# Mutating a minibinder against a Streptomycetaceae acyl carrier protein

The landmark of this site is a serine at the start of a helix, flanked by an asparagine and a leucine. It belongs to the target, an acyl carrier protein from Streptomycetaceae, which a 69-residue minibinder meets with its second and third helices. Nothing here is measured: every structure and every effect on binding is predicted.

Target: MRHLAGTAAQALVQRVARLLEIPEDQIDHRRPLRDLGLNSLMATQLRAELCSDWGLDVSAGRLLGPDSLHRILATIA

Starting binder: MSRRKRRRRLARRGERKLRRLRRYPRKERRVLRLFSLLVRDYEEGEIDDEEFEELFYDFIESAEEVLAA

Predicted starting complex, target first:
């Protein structure tokens, strides 16, 4: 299925929602992923999937770091 | 011994700990593969020494929860 924006940023948000088992619209982009409940196991899986599916080079450290989700998304957009 | 060498010894000890958890085989293979990727990220410089130490302990704790369930 082709997604409207077709962006890696939207894929990241979808994968985070799936990992945290919450609806996408409940993800507060102003918070770091760790504050939303992402752990190191999830972050390692997420980074592997982003690399495999989108060719993105985002480390688990960046995903669990102090940057907000919004800032991480801006880096990959 | 340097801090980098100490972190690499920590990674090998973590792998041994996760291997002892492998008497839950359905989940252990996935957990070990993911741990190997975290260690590779560290060895390739994608995460630094301090990040790796923090991520390592969080990973082990999370993996123990998954393997206990």
């Amino acid at each position: 299925m082709r997604h409207l924006a077709g962006t890696a940023a939207q894929a990241l948000v979808q994968r985070v929602a799936r990992l945290l088992e919450i609806p996408e619209d409940q993800i507060d982009h102003r918070r770091p992923l760790r504050d939303l409940g992402l752990n190191s196991l999830m972050a390692t899986q997420l980074r592997a999937e982003l690399c495999s599916d989108w060719g993105l080079d985002v480390s688990a450290g960046r995903l669990l770091g102090p940057d907000s989700l919004h800032r991480i998304l801006a880096t990959i957009a | 011994m340097s801090r980098r060498k100490r972190r690499r010894r920590l990674a090998r000890r973590g792998e041994r700990k996760l291997r002892r958890l492998r008497r839950y085989p359905r989940k252990e293979r996935r957990v070990l593969r993911l741990f190997s990727l975290l260690v590779r990220d560290y060895e390739e410089g994608e995460i630094d020494d301090e990040e790796f130490e923090e991520l390592f302990y969080d990973f082990i704790e999370s993996a123990e929860e998954v393997l206990a369930a």

Each mutant is made from the best design so far and compared with it. Mutations are always on the binder and are carried forward only where stated.

## 1. L34T+D41E+D58L

Binder L34 rests on target T44 and Q45, D41 forms a salt bridge with target R47, and D58 hydrogen-bonds to the backbone of the landmark serine, S40. With all three mutations in place, predicted binding is much weaker. No reliable pose emerges, and any of the three could be responsible.

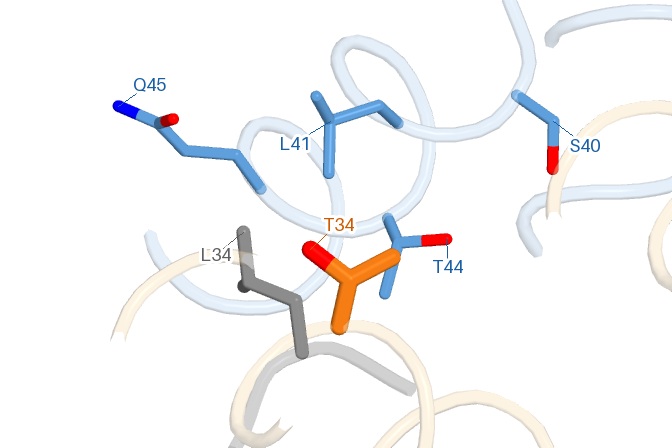
L34T overlaid on the earlier pose, with the old side chain gray, the new one orange and target S40, L41, T44 and Q45 blue. Each close-up shows one of several predicted models, with close polar atoms joined by dashes; only those that persist from model to model count as bonds in the text.

## 2. E46K+E51P+L55K

Binder E46 lies near the like-charged target D57, and E51 grazes target G61. L55 sits against target S40 and L64, with a backbone hydrogen bond to S40. This mutant is predicted to bind far more loosely. Its placement is uncertain; proline may distort helix 3, and lysine brings charge to a nonpolar contact.

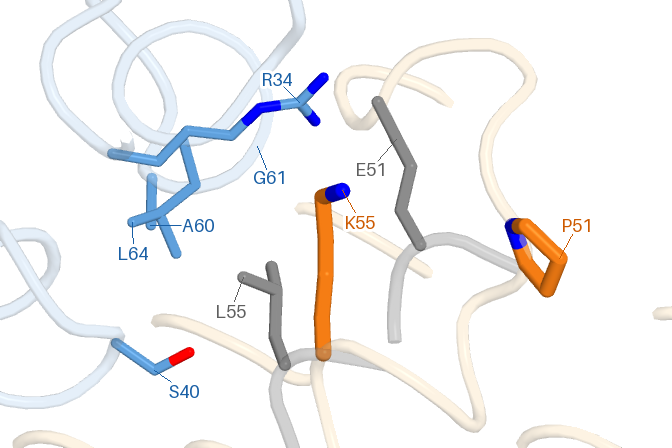
L55K and E51P with target R34, S40, A60, G61 and L64.

## 3. L34Q+L55I+S62R

Alongside the two leucines, this changes binder S62, which hydrogen-bonds to target N39 and touches L41. The computed result is much weaker binding. There is no dependable pose to inspect, and with three contact residues altered, the cause cannot be isolated.

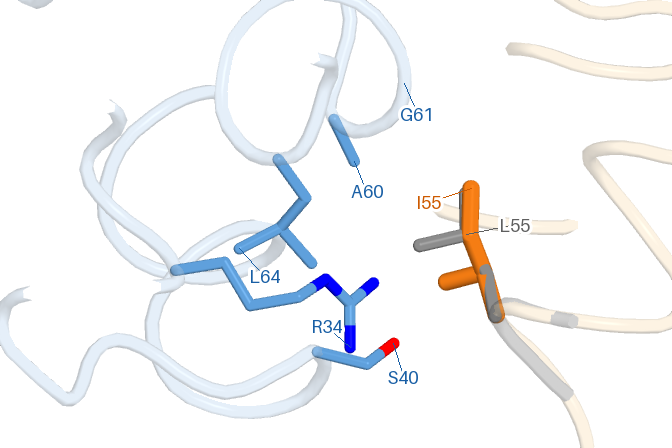
L55I overlaid on the earlier pose, near target S40, A60, G61 and L64.

## 4. R30L+L34T+L55K

Binder R30 hydrogen-bonds to target Q45, while L34 and L55 supply packing from helices 2 and 3. Introduce these mutations and you get a steep decline in predicted binding. The complex is poorly defined, plausibly because two greasy side chains turn polar while a hydrogen-bond donor disappears.

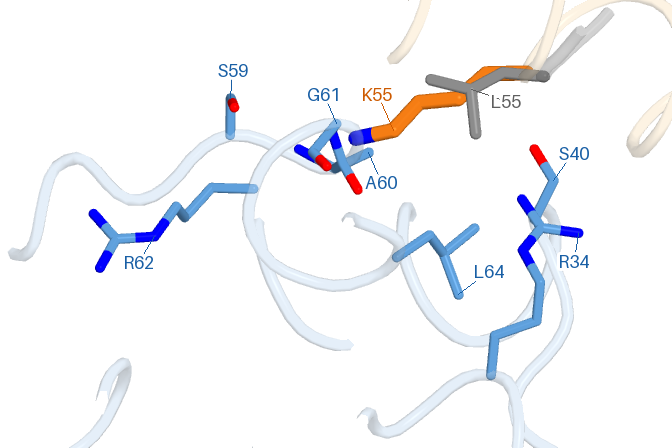
L55K overlaid on the earlier pose, near target S40, A60, G61 and L64.

## 5. L38N

Binder L38, in helix 2, only brushes target S40, T44 and A60. With L38N in place, modelled binding is much weaker. No convincing pose remains, which such light contacts hardly explain. The leucine may exclude water from the interface or brace the binder's own helices.

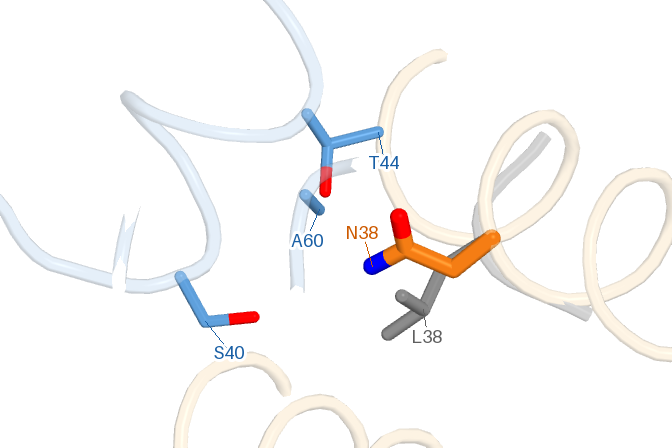
L38N overlaid on the earlier pose, near target S40, T44 and A60.

## 6. S62Q

Binder S62 reaches target N39 and L41 from helix 3. The glutamine version is predicted to bind about as well as the best design so far. Q62 keeps both interactions and also leans on N39, while binder D41 adds packing against target R47. A longer neutral, polar side chain apparently does the same job.

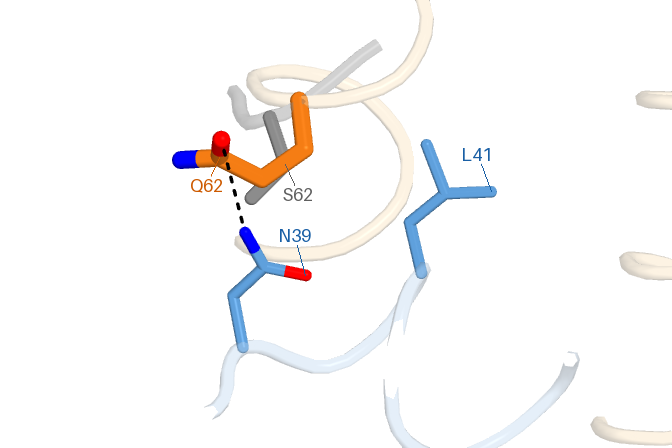
S62Q with target N39 and L41.

## 7. L38F+E54D+F59L

Binder F59 covers target S40, L41 and T44, whereas L38 touches lightly and E54 has no lasting contact. Computed binding comes out much weaker. No trustworthy pose is found. Leucine may underfill the space left by the ring at 59, or the new ring at 38 may crowd its neighbors.

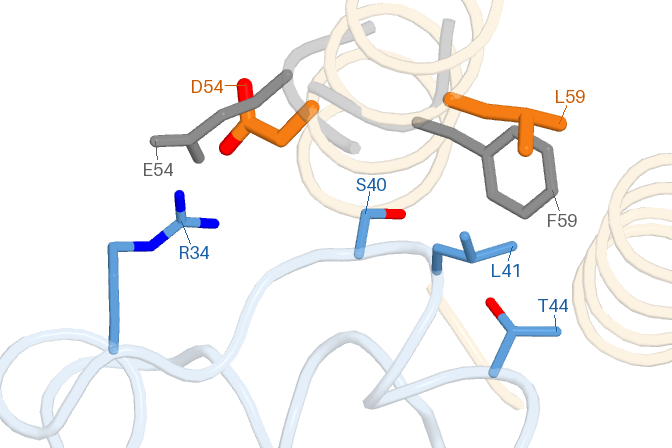
F59L and E54D overlaid on the earlier pose, with target R34, S40, L41 and T44.

## 8. E46D+E51D+L55E

Binder E46 is near target D57, E51 skims target G61, and L55 lies against target S40 and L64. Make these swaps and predicted binding declines. The new contacts are uncertain, but a carboxylate at 55 is probably a poor partner for a leucine on the target.

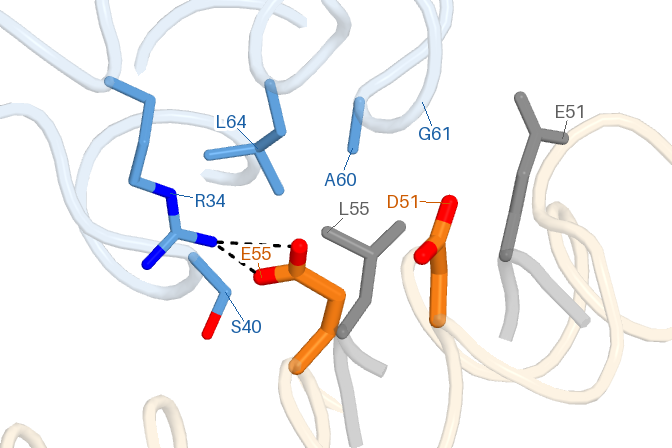
L55E and E51D with target R34, S40, A60, G61 and L64.

## 9. R30W+E51F+D58V

Binder R30 and D58 hydrogen-bond to target Q45 and S40 respectively, and E51 just reaches target G61. With these mutations in place, binding is expected to be much weaker. The binder has no clear placement. Two bulky rings may fit badly at the rim, and valine may weaken helix 3.

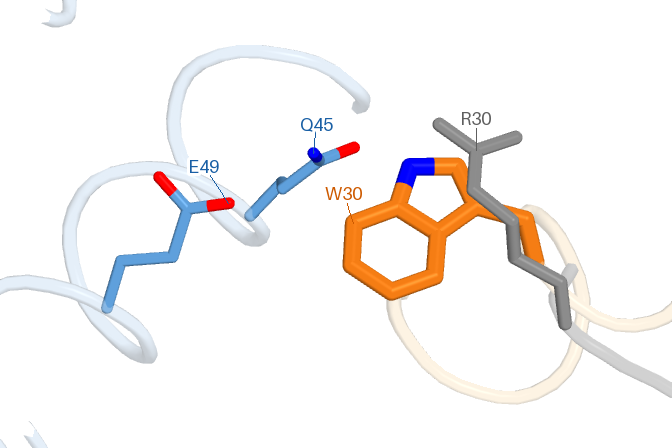
R30W overlaid on the earlier pose, near target Q45 and E49.

## 10. L37D

Binder L37, in helix 2, rests on target A48. The aspartate version is predicted to bind more loosely. Its pose is unreliable, but a short, charged side chain seems ill suited to covering an alanine methyl group, even with target R47 nearby.

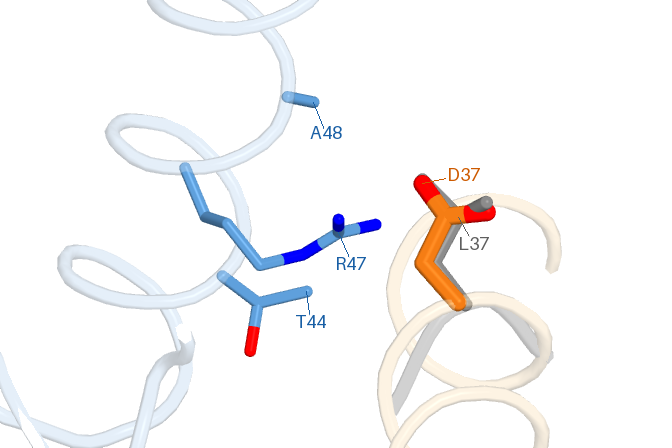
L37D with target T44, R47 and A48.

## 11. E28R

Binder E28 sits in helix 2 without a persistent target contact. The computed result is much tighter binding, so E28R is carried forward. R28 has no persistent contact either, leaving the gain unexplained by the interface. Longer-range electrostatics or an effect on the binder's fold are possibilities.

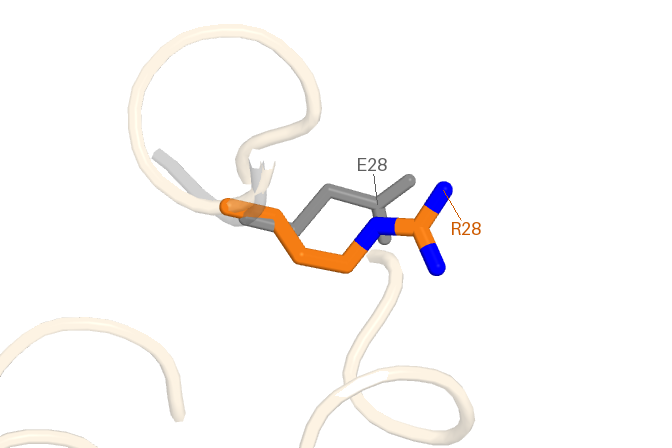
E28R, with no target residue close enough to draw.

## 12. S62Y

Binder S62 still hydrogen-bonds to target N39 and touches L41. Introduce S62Y and you get a large drop in predicted binding. No firm pose results. Since flexible glutamine is tolerated here, the rigid, bulky ring is a likelier problem than length alone.

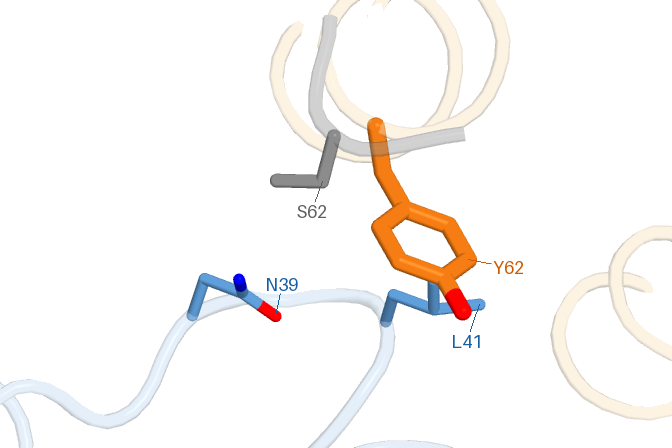
S62Y overlaid on the earlier pose, near target N39 and L41.

## 13. L55K

Binder L55 presses on target L64 and makes its backbone hydrogen bond to S40. With L55K in place, predicted binding is much weaker.

K55 lies against target S40 and L64 but lacks that bond. Elsewhere, binder D41 gains a hydrogen bond to the target A60 backbone and D58 gains one to target S40. Binder E46 trades its proximity to target D57 for contact with S59, and L37 loses contact with target R47. The added polar contacts apparently cannot pay for putting a charge in a nonpolar spot.

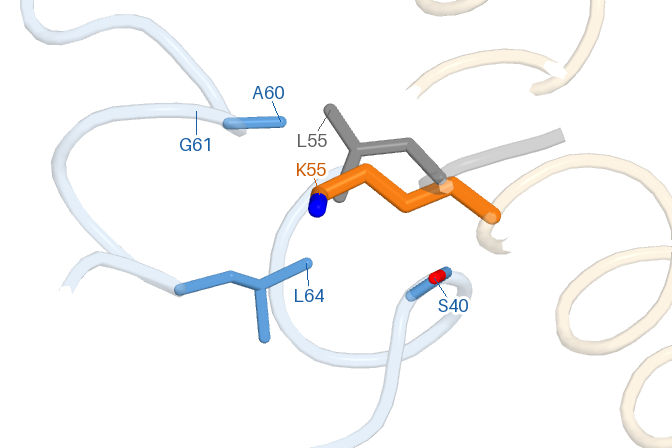
L55K with target S40, A60, G61 and L64.

## 14. E46I+I47L+D58G

In the binder's loop, E46 sits near target D57 and I47 grazes target S59 and G61. D58 touches target S40 and hydrogen-bonds to its backbone. This mutant is predicted to bind more tightly, and all three mutations are carried forward with E28R.

The new residues make only glancing contacts: I46 with target S59, L47 with S59 and G61, and G58 with S40. Binder L37 loses its packing against target T44. Relieving the repulsion from D57 may outweigh the lost hydrogen bond, though no single mutation can be credited.

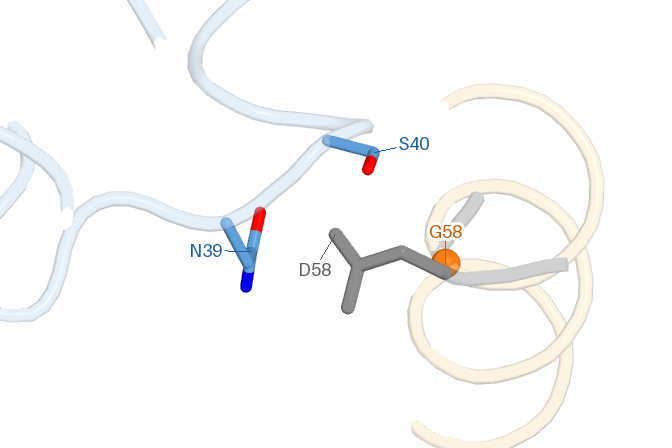
D58G with target N39 and S40.

## 15. V31F+L55I+G58Y

Binder L55 now nestles against target S40, A60 and L64, while V31 and G58 brush target L41 and S40 respectively. Computed binding is much weaker. The pose is unresolved. The aromatic rings may crowd the interface, or isoleucine's branching may fit poorly at 55.

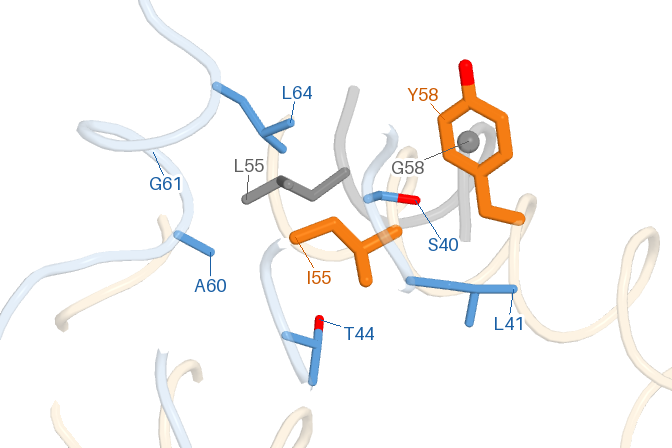
L55I and G58Y with target S40, L41, T44, A60, G61 and L64.

## 16. L47N+F59R+A63S

Binder F59 spans target S40, L41 and T44, with L47 skimming target S59 and G61 and A63 skimming L41. Make all three polar and predicted binding falls sharply. No credible pose emerges. Replacing the central ring with a charge is the natural suspect, but it is not tested alone.

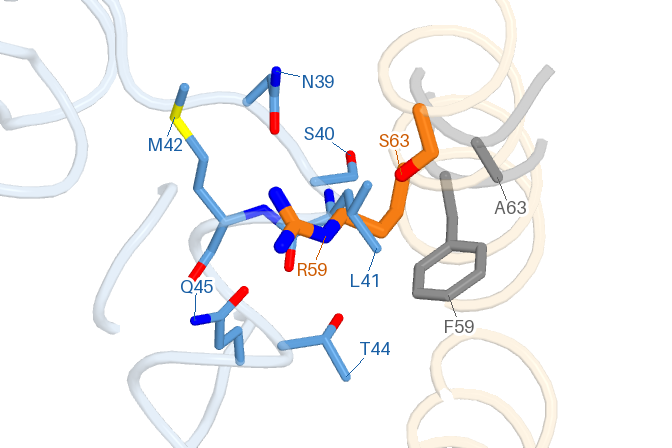
F59R and A63S overlaid on the earlier pose, near target N39, S40, L41 and T44.

## 17. R30K

Binder R30 no longer holds a steady target contact in the best design so far. The lysine version is predicted to bind about equally well and is not kept. K30 also lacks a steady partner. The hydrogen bond from binder S62 to target N39 disappears, suggesting that it is dispensable here.

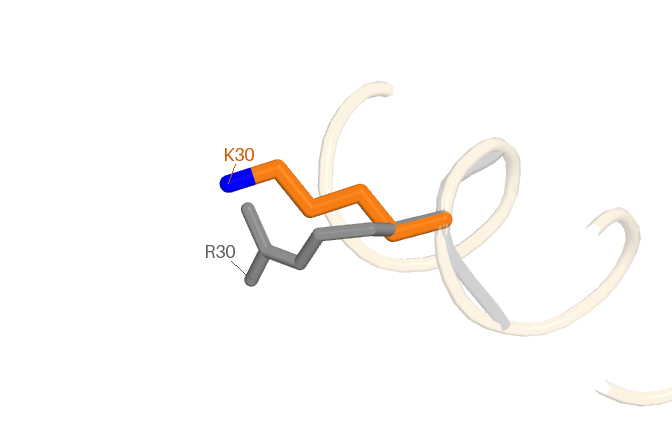
R30K, with no target residue close enough to draw.

## What this target wants from a binder

The best design overall is mutant 14, carrying E28R+E46I+I47L+D58G. Its interface is confidently modelled, and its predicted binding is much stronger than that of the starting binder.

Final binder: MSRRKRRRRLARRGERKLRRLRRYPRKRRRVLRLFSLLVRDYEEGILDDEEFEELFYGFIESAEEVLAA

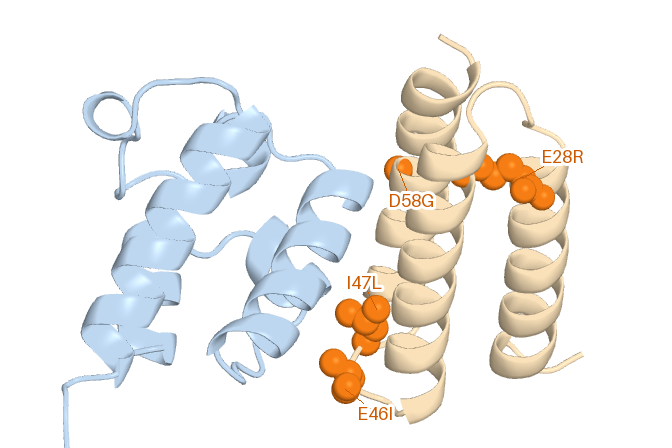
The final complex, with the target pale blue, the binder pale orange and side chains that differ from the start as orange spheres.

The predictions favor a nonpolar center around target S40: leucine at binder 55 against target A60 and L64, and phenylalanine at 59 over target L41 and T44. On helix 2, they favor leucines at 34 and 37 along target T44, Q45, R47 and A48, plus the lightly touching L38. Single mutations support the choices at 37, 38 and 55. The evidence for L34, F59 and the salt bridge from D41 to target R47 comes only from contacts and combined mutations.

At the edge, the predictions favor a neutral polar residue, serine or glutamine, at binder 62 beside target N39. They also prefer arginine to glutamate at 28, despite its lack of contacts, and I46, L47 and G58 as a set. Both gains remove acidic residues, but position seems to matter more than net charge, since lysine at 55 is strongly disfavored. On these predictions, avoid charge at 37 or 55, a small polar residue at 38, and a bulky ring at 62.